User: How can a minibinder grip a site that mixes exposed hydrophobic side chains, charges and polar backbone? The target is the sulfurtransferase complex subunit TusB.

Target: MATLNIVNKSPFEKRTLEQCLSRIADDDSVLLIEDASVVAVSGTAYADQLQGSKQKVYVLSPDLAARGLAESSLLDGLTAVDYSGFVELVTTHDRVHSWL

Starting binder: NEEEYDENSPAYMNAVEVLYFWIERLEEEKDLERKKAYFKEAKEILELFKEKLGGEEPFAEIEEELKELEEEIKEEQ

Reply: The starting binder lays two helices against TusB's helical Tyr83, Phe86, Val87, Val90 and Thr91 and the nearby strand around Val96. All structures and binding verdicts here come from computation, not experiment. Each variant mutates the incumbent, the best binder so far, and is compared with it.

User: What do Y38K, E41G and I45V do?

Reply: They are predicted to strengthen binding and are kept. On the binder's second helix, Lys38 gains a salt bridge to target Glu34, while Val45 preserves the isoleucine's packing. Gly41 sacrifices a hydrogen bond to target Tyr83 but removes a negative charge near target Asp63. Better charge matching may explain the gain.

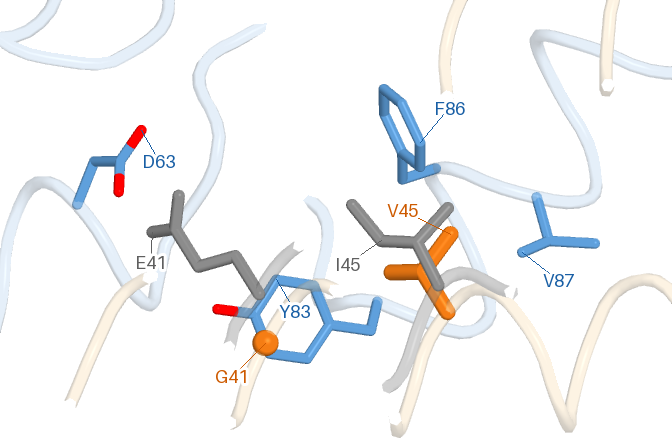
I45V and E41G beside target Asp63, Tyr83 and Phe86, with old side chains gray, new ones orange and target residues blue. Dashes in these pictures mark polar contacts in a single prediction; only those that persist from model to model count as bonds in the text.

User: And A11Q with F49I?

Reply: Predicted binding is weaker, so the incumbent stays. Binder Phe49 spans target Phe86, Val87, Val90 and Thr91, whereas isoleucine reaches only Val87. Gln11 merely grazes target Thr91, where alanine sits snugly. Lost packing is the likely cost.

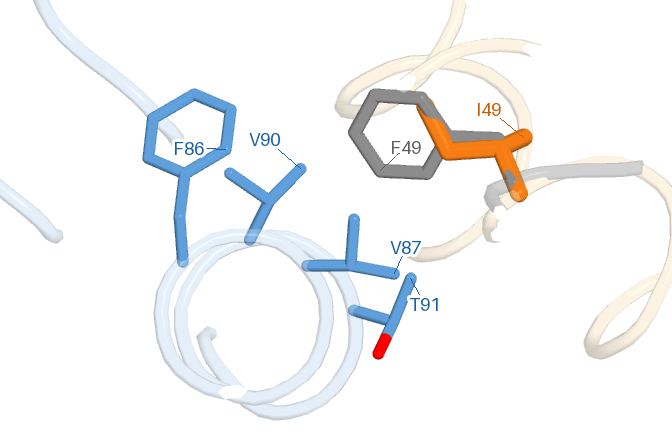
F49I beside target Phe86, Val87, Val90 and Thr91.

User: What about A11L, N14L and R25N?

Reply: This variant is less likely to bind, by the model. On the first helix, Leu11 still meets target Thr91, but Leu14 cannot reproduce asparagine's hydrogen bonds to the backbone of target Val90 and His93. Asn25 trades a salt bridge with target Glu34 for a hydrogen bond to target Asn8. Either polar loss could matter.

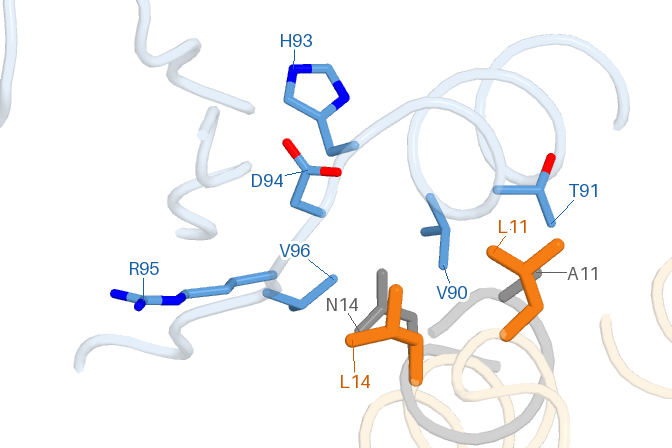
N14L and A11L near target Val90, Thr91 and His93.

User: How do F21L, V45I and F49M fare?

Reply: They are predicted to weaken binding. Binder Phe21 rests against target Asn8, Ser98 and Leu100, while leucine only brushes Ser98. Met49 loses target Phe86 and Thr91, and Ile45 keeps valine's partners. Reduced coverage after removing both rings plausibly hurts.

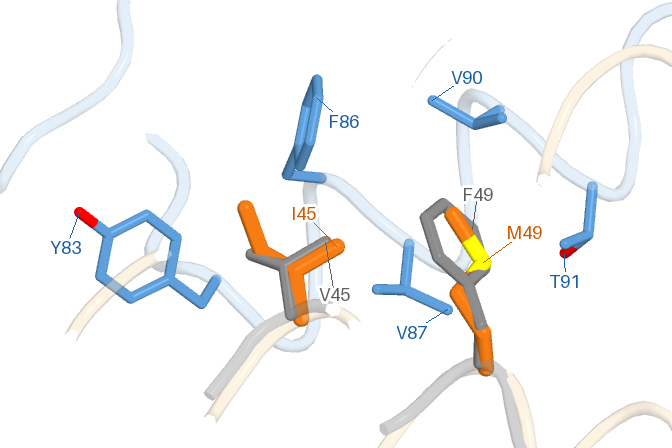
F49M and V45I facing target Tyr83, Phe86, Val87 and Val90.

User: What happens with A11S, E17S and L48F?

Reply: Predicted binding weakens. Ser11 hydrogen-bonds to the backbone of target Thr91 and Phe48 reaches target Ser84, but Ser17 has no lasting partner. Indirect losses may outweigh the additions: binder Asn14 loses packing against target Val90, and binder Arg25 loses its salt bridge.

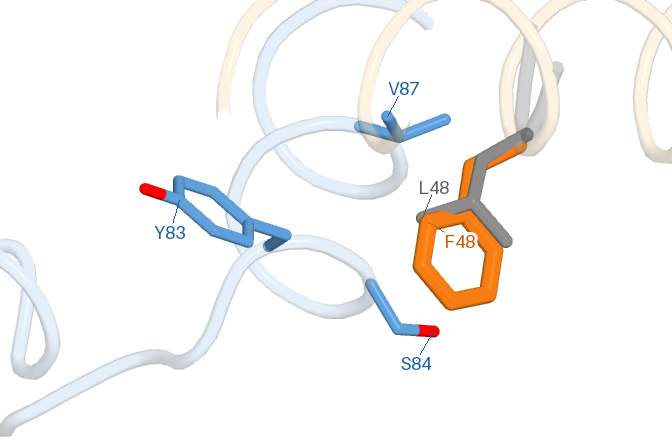
L48F beside target Tyr83, Ser84 and Val87.

User: And N14E with E44L?

Reply: Predicted binding is far weaker. Leu44 still lies against target Tyr83, but Glu14 exchanges the backbone bonds at target Val90 and His93 for one at Val96. Unlike an amide, a carboxylate cannot donate hydrogen bonds, which may be the trouble. Binder Ala11's packing and Arg25's salt bridge also disappear.

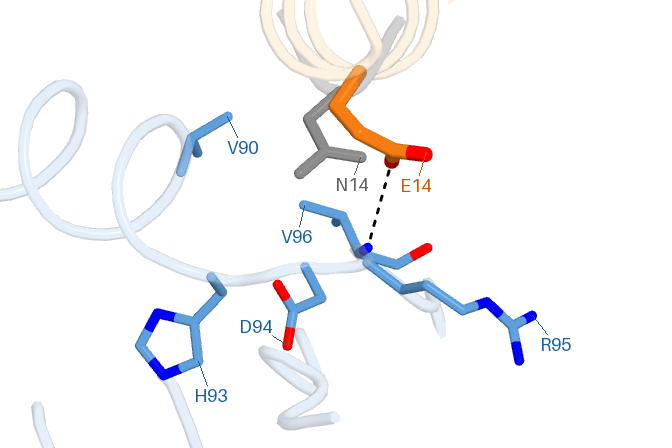
N14E near target Val90, His93, Arg95 and Val96.

User: What about N8G, M13R, E17Q and E27K?

Reply: By the model, this variant is more likely to bind, and it becomes the incumbent. Arg13 and Gln17 hydrogen-bond to the backbone of target Asp94 and Val96, respectively, where their predecessors make little or no contact. These first-helix donors probably help, since binder Gly8 and Lys27 have no stable target partners.

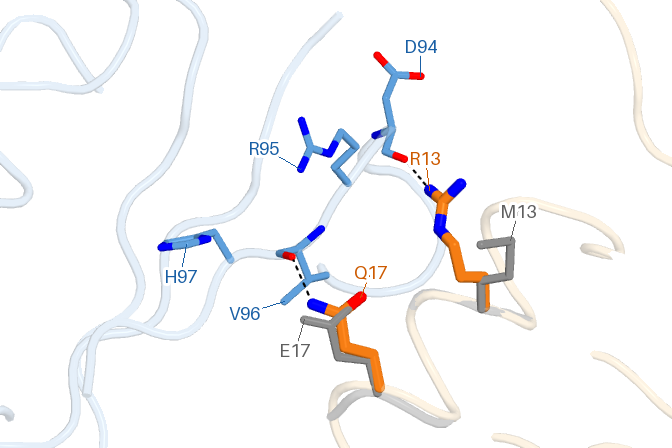
E17Q and M13R along target Asp94 through His97.

User: How about E2P and W22L?

Reply: Predicted binding is stronger, so both carry forward. Binder Pro2 sits in a loop off the interface, and Leu22 keeps target Phe86 but loses Tyr83. Binder Arg25's salt bridge also goes, as does Phe49's contact with target Phe86. The contacts do not explain this gain.

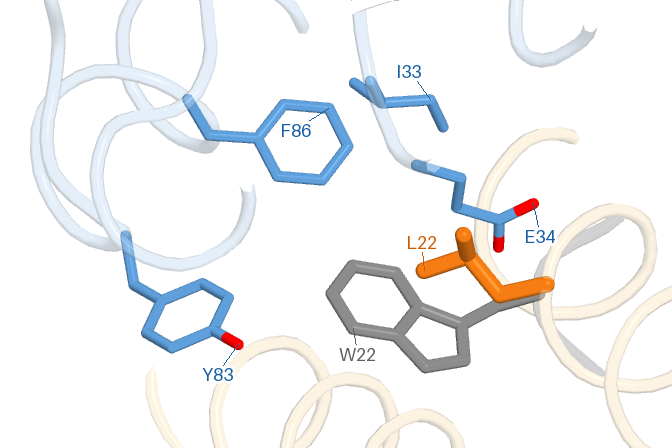
W22L near target Ile33, Tyr83 and Phe86.

User: What do A15L, K38I and E44K do?

Reply: They are predicted to weaken binding. Ile38 and Lys44 retain their positions' partners. Leu15 covers target Val90 and Thr91 more fully than alanine, but binder Phe49 loses target Val87 and Val90, and Val45 loses target Tyr83. The extra bulk may displace the second helix.

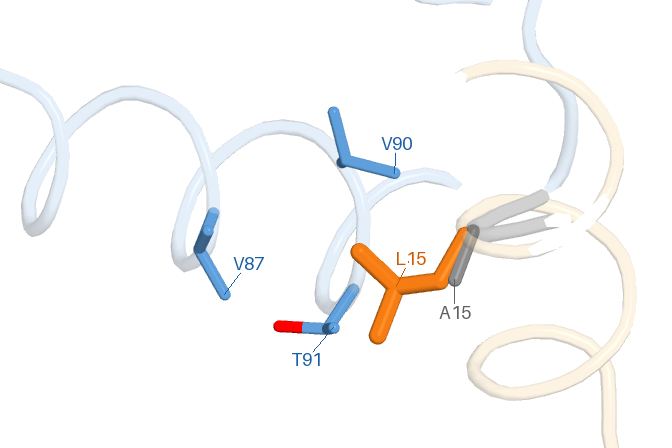
A15L beside target Val87, Val90 and Thr91.

User: And F21W, G41S, V45L and L53E?

Reply: Predicted binding is about unchanged, and the incumbent stays. Trp21 additionally reaches target Ile6 and Ile33, Ser41 hydrogen-bonds to target Tyr83, and Leu45 and Glu53 preserve existing contacts. Binder Gln17 loses its backbone bond, perhaps offsetting the gains.

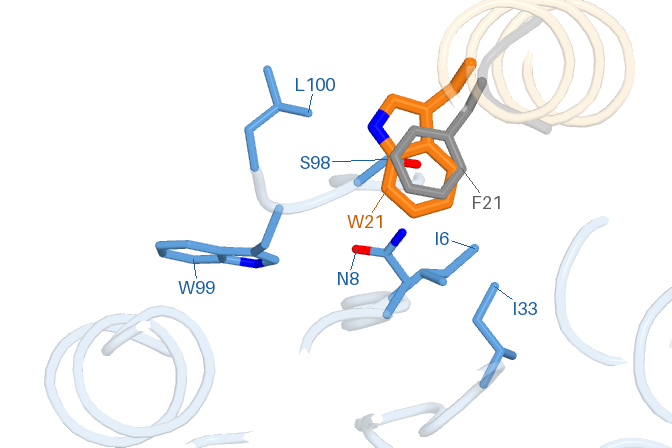
F21W among target Ile6, Asn8, Ile33, Ser98 and Leu100.

User: What about R13K, Q17M, K38I and F49Y?

Reply: The model makes this variant far less likely to bind. Lys13 and Met17 forfeit the backbone bonds to target Asp94 and Val96, a plausible cause, and Ile38 scarcely meets target Glu34. Tyr49 keeps phenylalanine's partners, although binder Ala11 and Leu53 lose target Thr91.

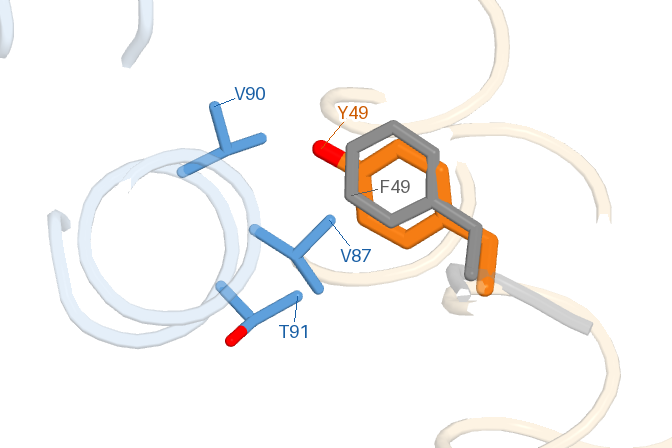
F49Y facing target Val87, Val90 and Thr91.

User: How do R34I, K38N, E44A and L48T fare?

Reply: They are predicted to weaken binding greatly. Ile34 gives up arginine's salt bridge to target Asp35, and Asn38 only skims target Glu34 and Asp63. Thr48 loses target Tyr83, though Ala44 still touches it. The second helix seems to lose both electrostatic and hydrophobic support.

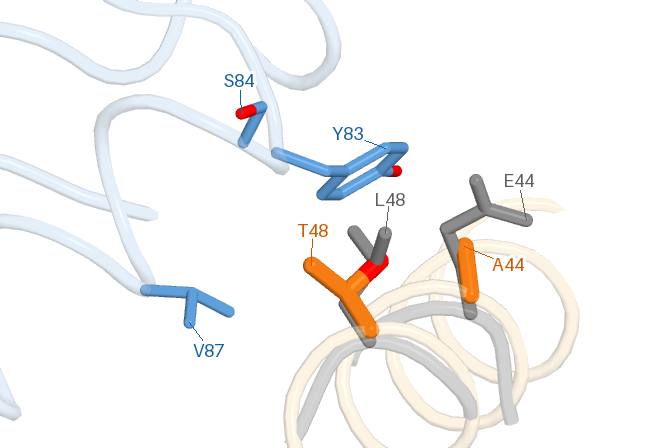
L48T and E44A beside target Tyr83, Ser84 and Val87.

User: And L22Q, L48F and F49N?

Reply: Predicted binding holds roughly level, leaving the incumbent in place. Gln22 loosens contact with target Phe86, and Asn49 loses target Val90 and Thr91. Phe48 adds target Ser84 and binder Lys52 hydrogen-bonds to target Thr91, which might compensate.

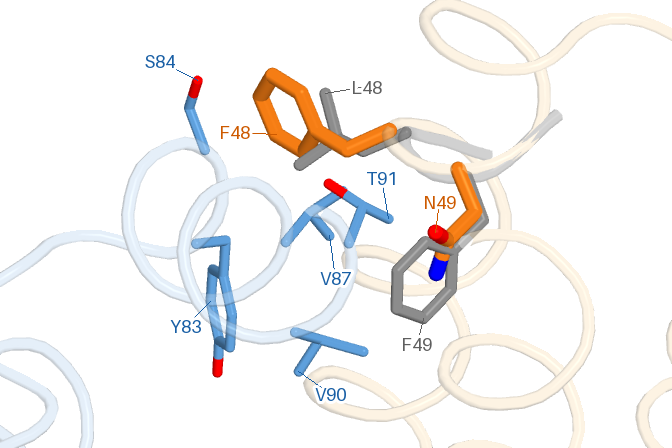
L48F and F49N along target Tyr83, Ser84, Val87, Val90 and Thr91.

User: What happens with Q17K, L22F, R34A and K52E?

Reply: Binding is predicted to be weaker. Lys17 preserves the backbone bond and Phe22 still meets target Phe86. Ala34 and Glu52 abandon salt bridges to target Asp35 and Glu88, probably costing more than binder Arg25's restored bridge returns.

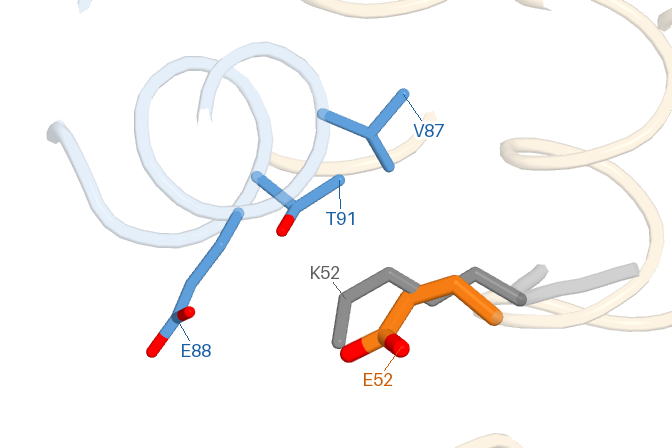
K52E near target Val87, Glu88 and Thr91.

User: How about K38N with L48Y?

Reply: The pair is predicted to weaken binding. Tyr48 adds contact with target Ser84, while the short, neutral Asn38 hardly reaches target Glu34. Losing lysine's length and charge may be responsible, though the mutations are not tested separately.

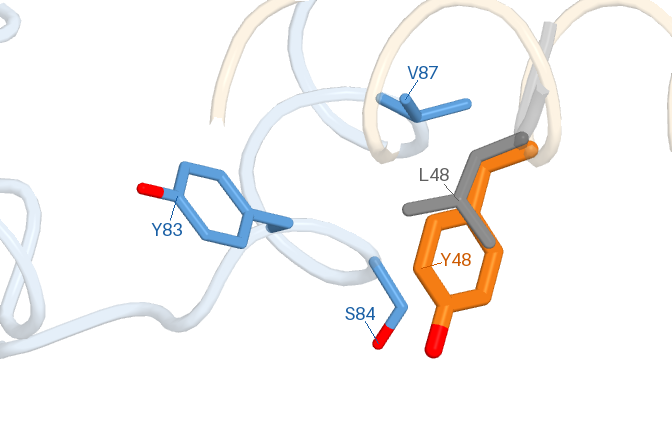
L48Y beside target Tyr83, Ser84 and Val87.

User: And R13K, Q17E and F21M?

Reply: This variant is less likely to bind, by the model. The backbone bonds to target Asp94 and Val96 vanish, plausibly because lysine lacks arginine's reach and glutamate lacks glutamine's donor group. Met21 also shifts from target Asn8, Ser98 and Leu100 to Ile6 and Ile33.

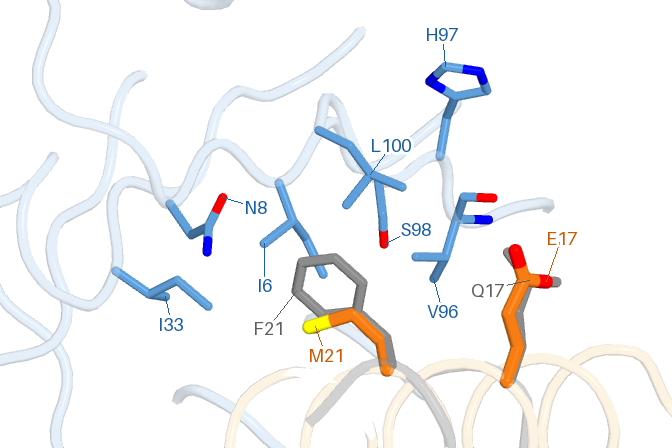
F21M and Q17E near target Ile6, Ile33, Val96 and Ser98.

User: Which design is best overall?

Reply: It is the incumbent carrying E2P, N8G, M13R, E17Q, W22L, E27K, Y38K, E41G and I45V. Its predicted binding is far stronger than the starting binder's, and its interface is modelled with confidence.

Final binder: NPEEYDEGSPAYRNAVQVLYFLIERLKEEKDLERKKAKFKGAKEVLELFKEKLGGEEPFAEIEEELKELEEEIKEEQ

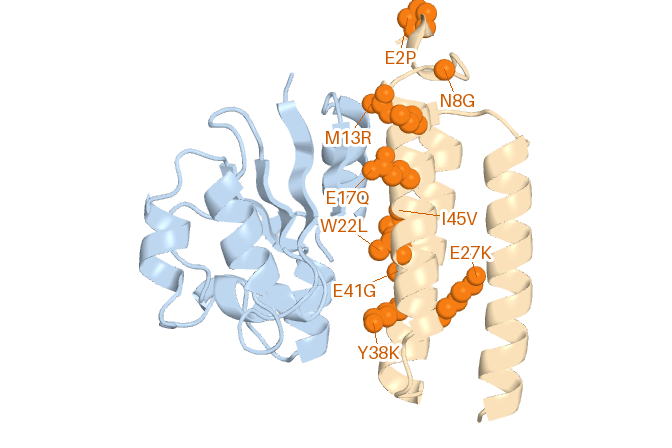
The final complex, with TusB pale blue, the binder pale orange and mutated side chains as orange spheres.

User: What does this target want from a binder?

Reply: The predictions favor hydrogen-bond donors facing TusB's backbone: binder Arg13, Asn14 and Gln17. They favor hydrophobic coverage of its helix by binder Ala11, Val18, Leu22, Val45, Leu48, Phe49 and Leu53, plus an aromatic ring at position 21 near target Ser98 and Leu100. Positive binder residues Arg34, Lys38 and Lys52 suit target Asp35, Glu34 and Glu88, respectively.

They disfavor acids at binder positions 14, 17 and 52, extra bulk at 15, and loss of charge at 34 or 38. Replacing Phe49 usually accompanies weaker predicted binding, although the variant with Asn49 and Phe48 holds level. Because every variant combines mutations, each preference remains an inference.